# Substitutions in a minibinder against excinuclease ABC subunit B

The target is a Rhodobacterales protein annotated as excinuclease ABC subunit B, of which this sequence may be a single domain: MTRLLIFLMTASPAAAWEFTPGLPCVLRHASDTAAIELTYDPTQPLYTVTVSQSAPFDSAPLFSMSFEGDRPLQISTNRHMPSRDGLSVTVADRGFGNVLNGLQYNERVTATFGTADVSFSLAGAAPAVAAFRDCRAEAGV

The site consists of a β-strand with backbone available for pairing, the adjoining sheet surface, nearby loops and a short stretch of helix.

The starting design is a 65-residue minibinder: QFIRETKGSKVYPFEDEDGNTVILIDYYKDGKEIPIYFIYDEDDDLSDEFIDEIIEEYLEIVKKQ

In silico complex, binder last:
């Protein structure tokens, strides 16, 4: 009796940008030392972005995201919310068009808060960002 | 319309669709335009003192470039 076991070895995508549909929709990426996660709840509407790392952030008056690549830009804001444990920073807004353009059309994003610069490669991000843009409260019935 | 010019970069105030106060500065590096957006909660009209503070932040940013 021949037992053929087919193992589908899925290679772990190191540094893959992942889109997860739902309510909210989620766009997520992690490096060895940090993570970035976006959410969108189209019923509010509300976007969030959260940058986290394994070491505490220092407090600062501005949170910044710098995008390097084909369509570079920088976004700075005082509307950020540090977490209580100091390991993450969140920004919430009703519109994220400039953030999403930055993520979709560039090669690297760096978040700056205090003395920390936290960088992520945007290689392979464009399809996941495009899917995140298409997140809506569709009546998928 | 811009309200100030600093080191050849123009400073454009506006309110976005969500009511946030936005200051856009046209930064140029190596002939490439890099928009720099400063996004604050809704404020009164953009006072000279507030804009001076944002311009100082801009100058620190470009100093590092």
């Amino acid at each position: 009796m021949t037992r053929l076991l087919i193992f589908l070895m899925t290679a772990s995508p190191a540094a893959a940008w992942e889109f997860t549909p739902g309510l909210p929709c989620v766009l997520r990426h992690a490096s060895d030392t940090a993570a970035i996660e976006l959410t969108y709840d189209p019923t509010q509407p509300l976007y969030t972005v959260t940058v986290s790392q394994s070491a505490p952030f220092d407090s600062a008056p501005l949170f910044s995201m710098s995008f390097e690549g084909d369509r570079p830009l920088q976004i700075s804001t005082n509307r950020h919310m540090p977490s209580r444990d100091g390991l993450s920073v969140t920004v919430a807004d009703r519109g994220f068009g400039n953030v999403l353009n930055g993520l979709q059309y560039n090669e690297r994003v760096t978040a700056t808060f205090g003395t920390a610069d936290v960088s992520f490669s945007l290689a392979g991000a464009a399809p996941a960002v495009a899917a995140f843009r298409d997140c809506r409260a569709e009546a998928g019935v | 319309q811009f309200i100030r010019e600093t080191k050849g970069s123009k400073v454009y105030p506006f309110e976005d669709e969500d009511g946030n106060t936005v200051i856009l500065i046209d930064y140029y590096k190596d002939g490439k335009e890099i928009p720099i957006y400063f996004i604050y909660d809704e404020d009164d009209d953009l006072s000279d003192e507030f804009i001076d503070e944002i311009i100082e932040e801009y100058l620190e940013i470009v100093k590092k470039q």

Its fourth strand pairs with target Q74 and S76, while its helix lies against target L62 and Q74. Residues below belong to the binder unless marked as the target's, and each trial modifies the baseline, the best design so far. All structures and binding effects, however plausible, are computed rather than measured.

## Trial 1. F14->I + N20->K + I39->V + Y58->A

N20 hydrogen-bonds to target D93 and I39 rests against target I75, while F14 and Y58 have no persistent target contact. The predicted outcome for binding is an improvement, and the variant becomes the baseline.

K20 forms a salt bridge with target D93, despite the nearby positive charge of target R79. V39 loses the contact with target I75 but keeps its backbone hydrogen bonds, and the A58 backbone bonds to target Q74. The salt bridge plausibly contributes, although no substitution is isolated here.

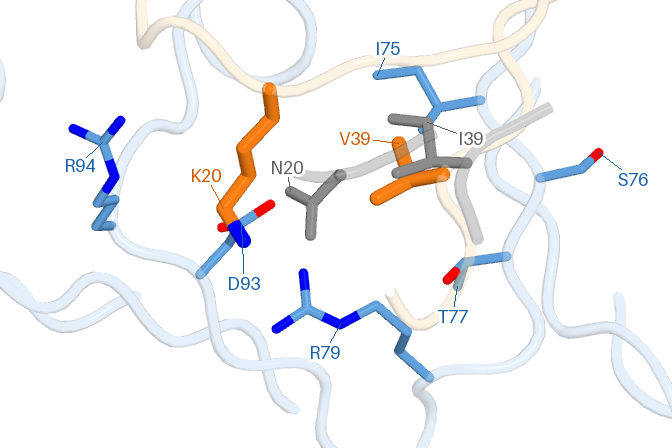
I39->V and N20->K near target I75, S76, R79 and D93, with old side chains in gray, new ones in orange and target residues in blue. These views use one predicted model apiece and draw its polar contacts as dashes; only those that persist from model to model count as bonds in the text.

## Trial 2. D18->L + D41->S

Both aspartates sit in loops, D18 against target G95 and D41 just grazing target N78 and R79. The variant is modelled to be about as good a binder as the baseline, which is retained.

L18 contacts target R94 instead, and the S41 backbone hydrogen-bonds to target N78. Neither negative charge appears essential, though opposing effects could cancel.

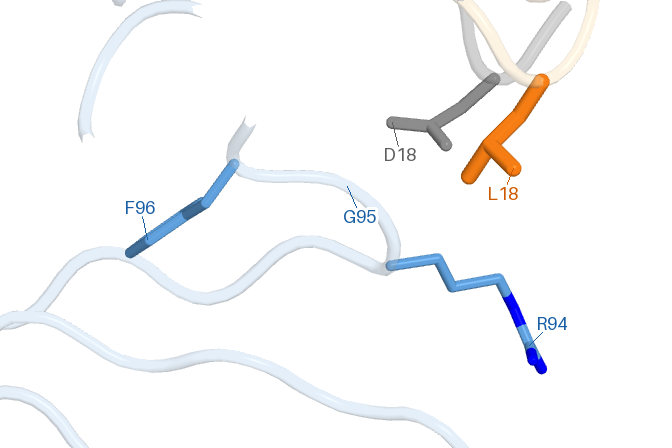
D18->L beside target R94, G95 and F96.

## Trial 3. K32->S + P35->L + F38->G + I54->F

On the pairing strand, K32 contacts target G69 and P72, P35 meets target L73 and Q74, and F38 covers target L62, S76, T77 and N78. I54, in the helix, brushes target L62. In predicted binding, this set greatly underperforms the baseline and is dropped.

The variant cannot be placed reliably on the target. Glycine removes a broad aromatic contact and tends to destabilize strands, making F38->G a reasonable suspect, but any of the four may contribute.

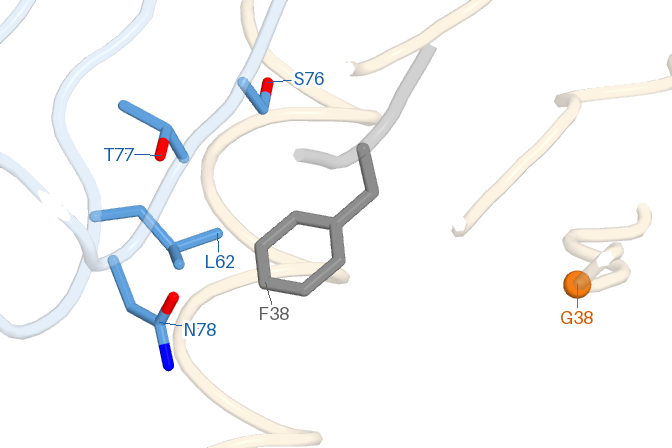
F38->G, overlaid on the baseline pose, with target L62, S76, T77 and N78.

## Trial 4. K20->Q

K20, on the third strand, holds the salt bridge to target D93. Following this substitution, the target is expected to be bound less well than by the baseline, so lysine stays.

Q20 hydrogen-bonds to target D93, as the original asparagine does. This single change suggests that the target's carboxylate is better served by an opposite charge than by a neutral amide.

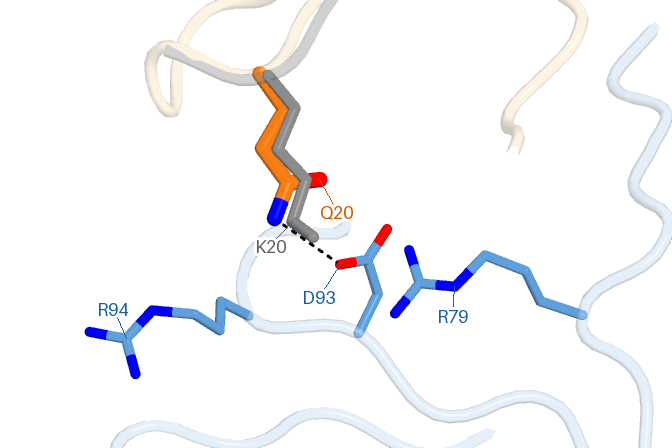
K20->Q with target R79, D93 and R94.

## Trial 5. G19->Y + I34->A

G19, on the third strand, has no regular partner in the target, whereas I34, on the pairing strand, lies against target P72 and L73. For this variant we expect binding far weaker than the baseline's, and it is discarded.

A34 reaches only target P72, and F38 loses contact with target L62 and T77. Reduced hydrophobic packing is a likely cause. Y19 makes no lasting target contact, but replacing a flexible glycine could also strain the local backbone.

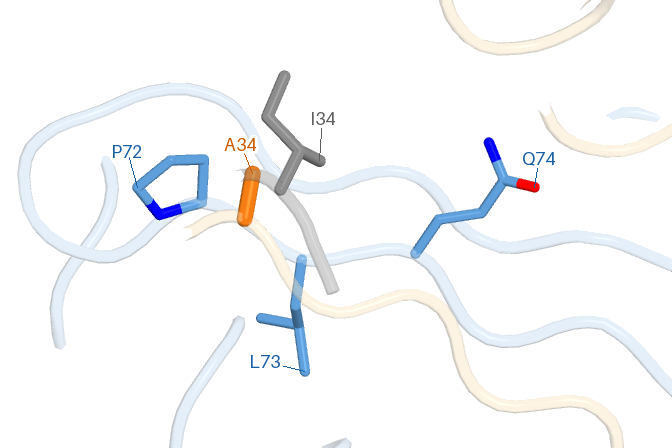
I34->A next to target P72, L73 and Q74.

## Trial 6. I34->S + V39->E + Y40->W + A58->G

I34 contacts target P72 and L73, and Y40 skims target N78 and R79. The V39 backbone bonds to target S76 and T77, and that of A58 to target Q74. The computed outcome for binding is a decline, and the baseline stands.

S34 loses target L73, G58 loses its hydrogen bond, and W40 remains peripheral. E39 gains contact with target I75 and a hydrogen bond to target N98, but brings negative charge near target D93. Repulsion and lost contacts may outweigh these gains.

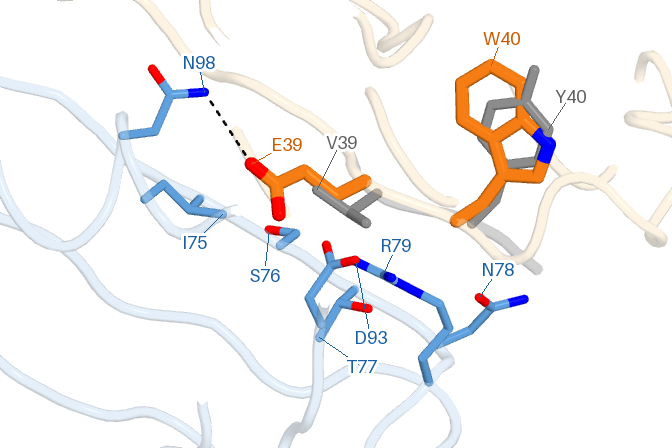
V39->E and Y40->W among target I75, N78, R79, D93 and N98.

## Trial 7. K7->E

K7 lies in a loop without sustained target contact. The variant is predicted to be a better binder than the baseline and replaces it.

E7 does not engage the target either, so contacts do not explain the gain. The charge reversal may act through the binder's fold or longer-range electrostatics.

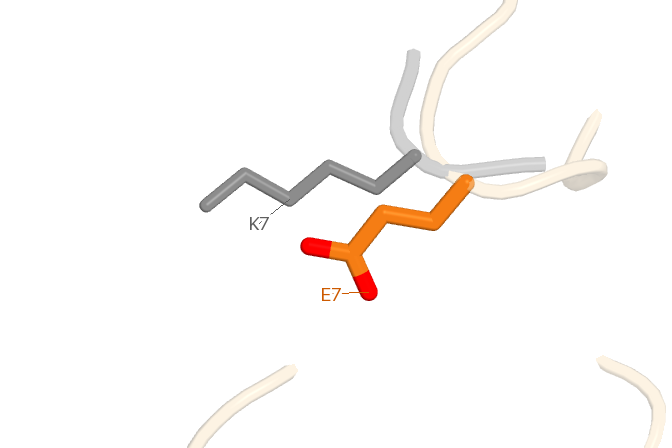
K7->E, with no target residue close enough to draw.

## Trial 8. P35->I + Y37->H + F38->S + I61->Q

P35 and Y37 supply backbone pairing and lean on target L73, with Y37 also reaching target N98. F38 spans target L62 and S76 to N78, while I61, in the helix, touches target S64, Q74 and T112. This set falls far short of the baseline in modelled binding and is rejected.

No dependable bound arrangement emerges. As in trial 3, both P35 and F38 are replaced, which suggests that the middle of this strand positions the binder, without singling out a residue.

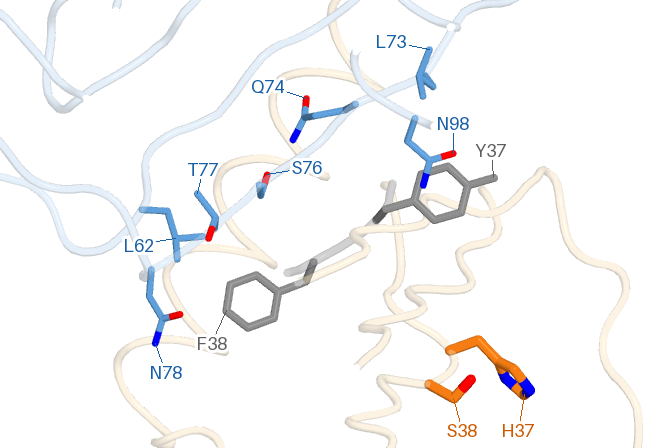
Y37->H and F38->S, overlaid on the baseline pose, with target L62, L73, S76 and N98.

## Trial 9. E57->K + V62->A

In the helix, E57 rests on target L62 and the V62 backbone hydrogen-bonds to target Q74. After these substitutions, the target is predicted to be bound about as well as by the baseline, which is kept.

K57 lies against target P61 and L62, and A62 preserves the backbone bond. Position 57 probably packs through the aliphatic stretch common to glutamate and lysine, with little dependence on charge.

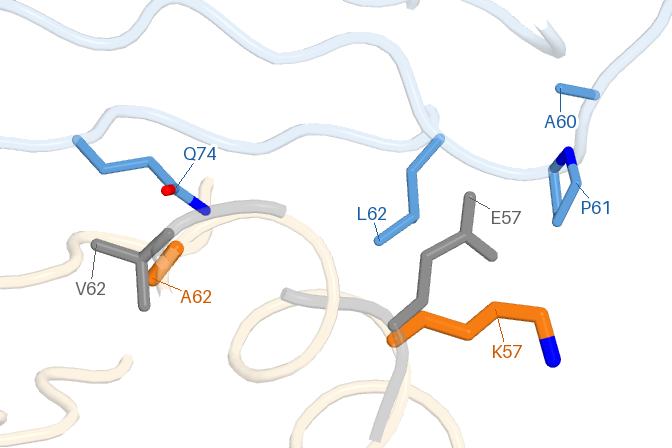
E57->K and V62->A with target P61, L62 and Q74.

## Trial 10. E15->D + I55->A

Neither E15, on the second strand, nor I55, in the helix, consistently touches the target. We expect this variant to bind more strongly than the baseline, and it is carried forward.

The new residues also stay off the interface, but the D41 backbone now bonds to target N78 and V62 settles against target Q74. A small adjustment of the fold may be responsible, arising from either substitution or both.

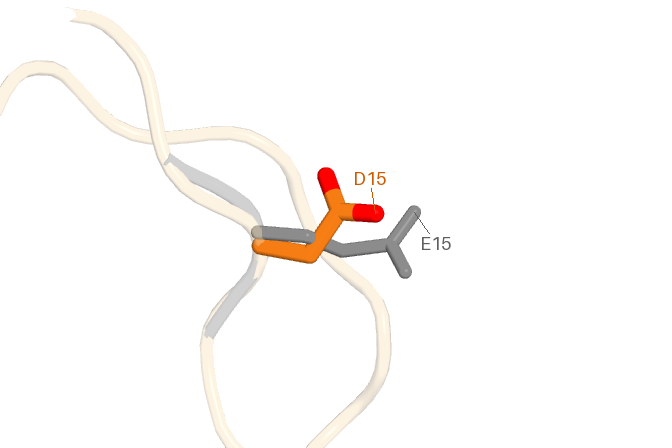
E15->D, with no target residue within drawing range.

## Trial 11. I61->V

I61 sits against target S64, Q74 and T112. The predicted outcome for binding is essentially no change, and isoleucine stays.

V61 keeps target Q74 and T112 but loses target S64, and I54 parts from target L62. These lost contacts seem to matter little.

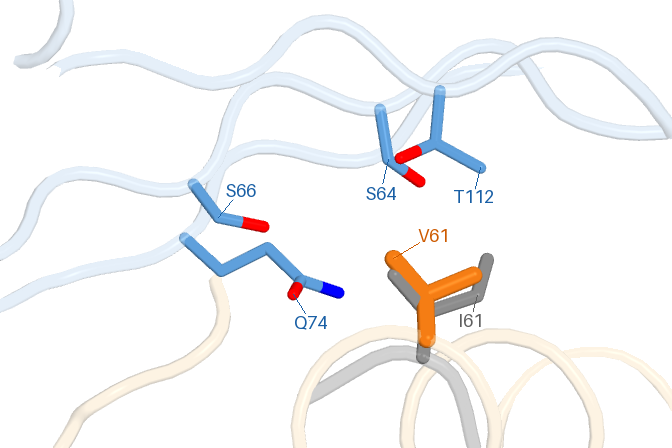
I61->V facing target S64, S66, Q74 and T112.

## Trial 12. I61->T

The same isoleucine, contacting target S64, Q74 and T112, gives way to a polar residue. The variant is computed to be about as good a binder as the baseline and is not adopted.

Like valine, T61 touches target Q74 and T112. All three side chains are β-branched, and this polar patch of the target apparently does not demand a strictly hydrophobic partner.

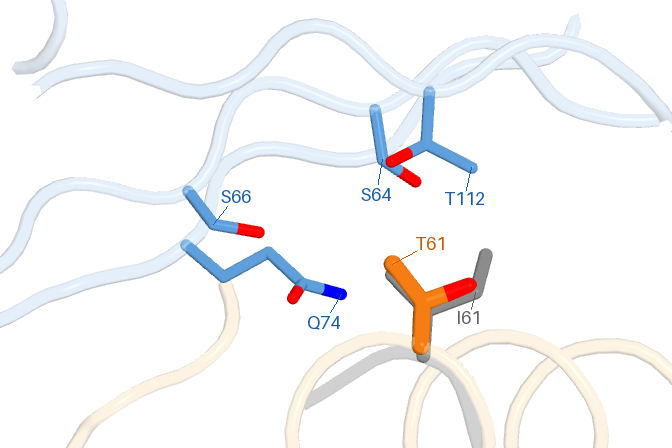
I61->T facing target S64, S66, Q74 and T112.

## Trial 13. S47->T + V62->A

S47 is in a loop off the interface, while V62 meets target Q74 through both packing and a backbone hydrogen bond. The pair roughly matches the baseline in predicted binding, leaving it in place.

T47 gains no contact, and A62 keeps only the hydrogen bond, so the valine's packing looks dispensable.

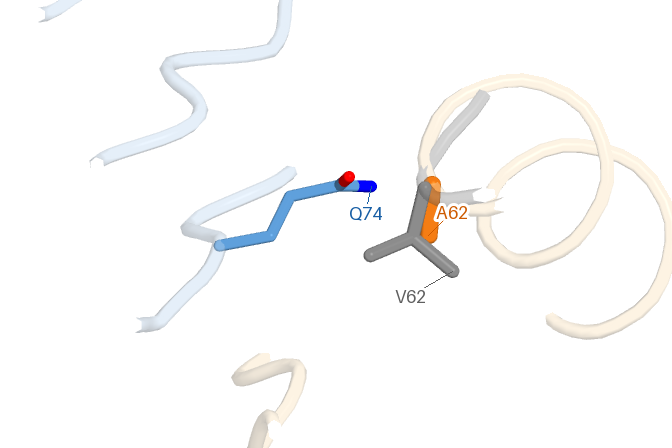
V62->A beside target Q74.

## Trial 14. I3->L + E17->I

I3, on the first strand, has no stable target contact. The loop residue E17 lies against target G97 and hydrogen-bonds to target N101. Following these substitutions, the target is expected to be bound far less well than by the baseline, and neither is kept.

Neither L3 nor I17 holds a contact with the target. An isoleucine side chain cannot accept the hydrogen bond from target N101, a likely reason for the loss, although L3 could affect the fold.

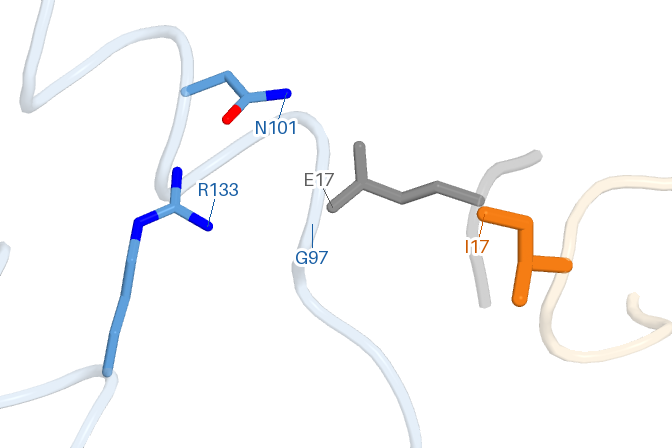
E17->I near target G97, N101 and R133.

## Trial 15. V62->A

V62, which touches target Q74 and bonds to it through the backbone, now changes alone. We expect binding on par with the baseline's, and valine remains.

A62 retains the hydrogen bond. In line with trials 9 and 13, the larger side chain seems to add little.

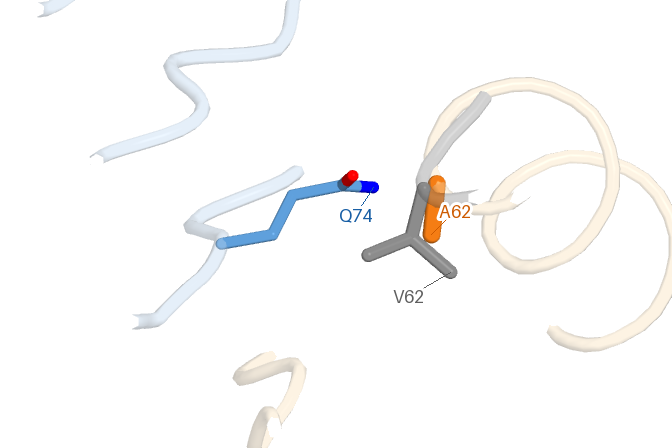
V62->A with target Q74.

## Trial 16. E17->I + K63->R

E17 engages target G97 and N101, while K63, in the helix, has no lasting target contact. The modelled outcome for binding is a large decline, and the baseline is unchanged.

Here I17 touches target G97 and N98 but still lacks the bond to target N101. R63 gains nothing, and nearby residues lose contacts with target S64, S66 and Q74. Two large losses sharing E17->I implicate the glutamate's polar interaction, although that substitution is not tested alone in either.

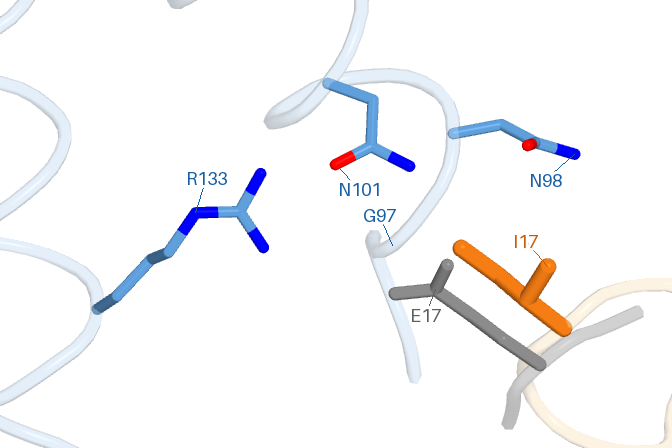
E17->I near target G97, N98, N101 and R133.

## Trial 17. K32->Y + I34->L + D41->Q + E57->L

K32 touches target P72, I34 target P72 and L73, and E57 target P61 and L62. The D41 backbone bonds to target N78. This set underperforms the baseline in computed binding and is set aside.

L34 and L57 keep the same partners, and Q41 adds contacts with target N78 and R79. However, Y32 leaves target P72, and A58 and I61 lose their hold on target Q74. These losses may outweigh the additions, but the responsible substitution is unclear.

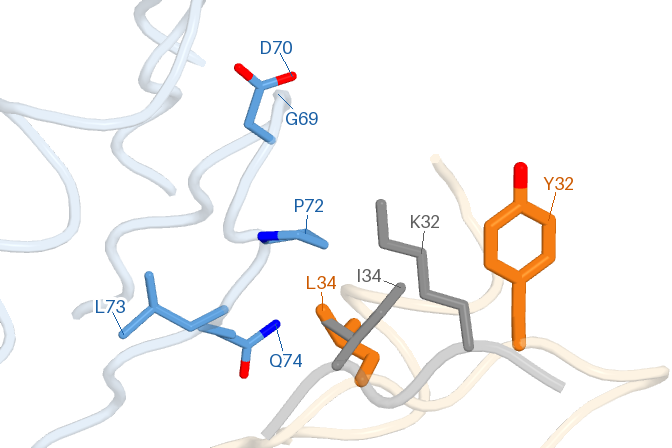
I34->L and K32->Y with target G69, P72, L73 and Q74.

## Trial 18. T21->E

T21, on the third strand, makes no persistent target contact. After this substitution, the target is predicted to be bound about as well as by the baseline, which is retained.

E21 also stays off the interface, which probably explains why the added charge is tolerated.

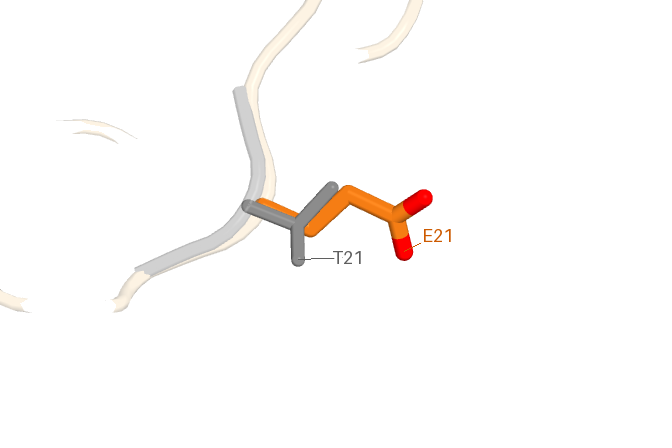
T21->E, with no target residue near enough to show.

## The final design and what the target favors

The best design is the trial 10 variant: QFIRETEGSKVYPIDDEDGKTVILIDYYKDGKEIPIYFVYDEDDDLSDEFIDEIAEEALEIVKKQ

It carries K7->E + F14->I + E15->D + N20->K + I39->V + I55->A + Y58->A, accumulated in trials 1, 7 and 10. Its interface is modelled with confidence, and its predicted binding is far better than the starting design's.

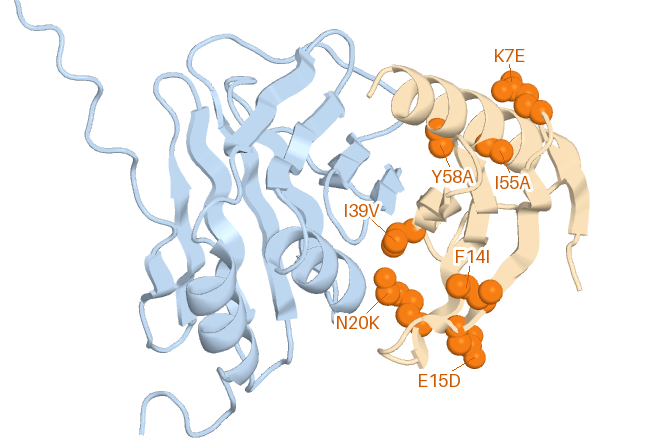
The final complex, with the target in pale blue, the binder in pale orange and side chains that differ from the start as orange spheres.

The predictions favor a binder strand whose backbone, at positions 35, 37 and 39, pairs with target Q74 and S76. Nonpolar and aromatic side chains surround this pairing: I34, P35 and Y37 against target L73, and F38 across target L62 and S76 to N78. Two polar contacts flank it, a positive charge at position 20 for target D93 and, on less direct evidence, a hydrogen-bonding glutamate at position 17 for target N101.

The helix is more permissive, accepting glutamate or lysine at 57, isoleucine, valine or threonine at 61, and valine or alanine at 62. Changes outside the interface can also improve predicted binding. The predictions disfavor a neutral amide at 20 and, judging from combined substitutions, isoleucine at 17, small side chains at 34 or 38, and possibly a negative charge at 39 near target D93.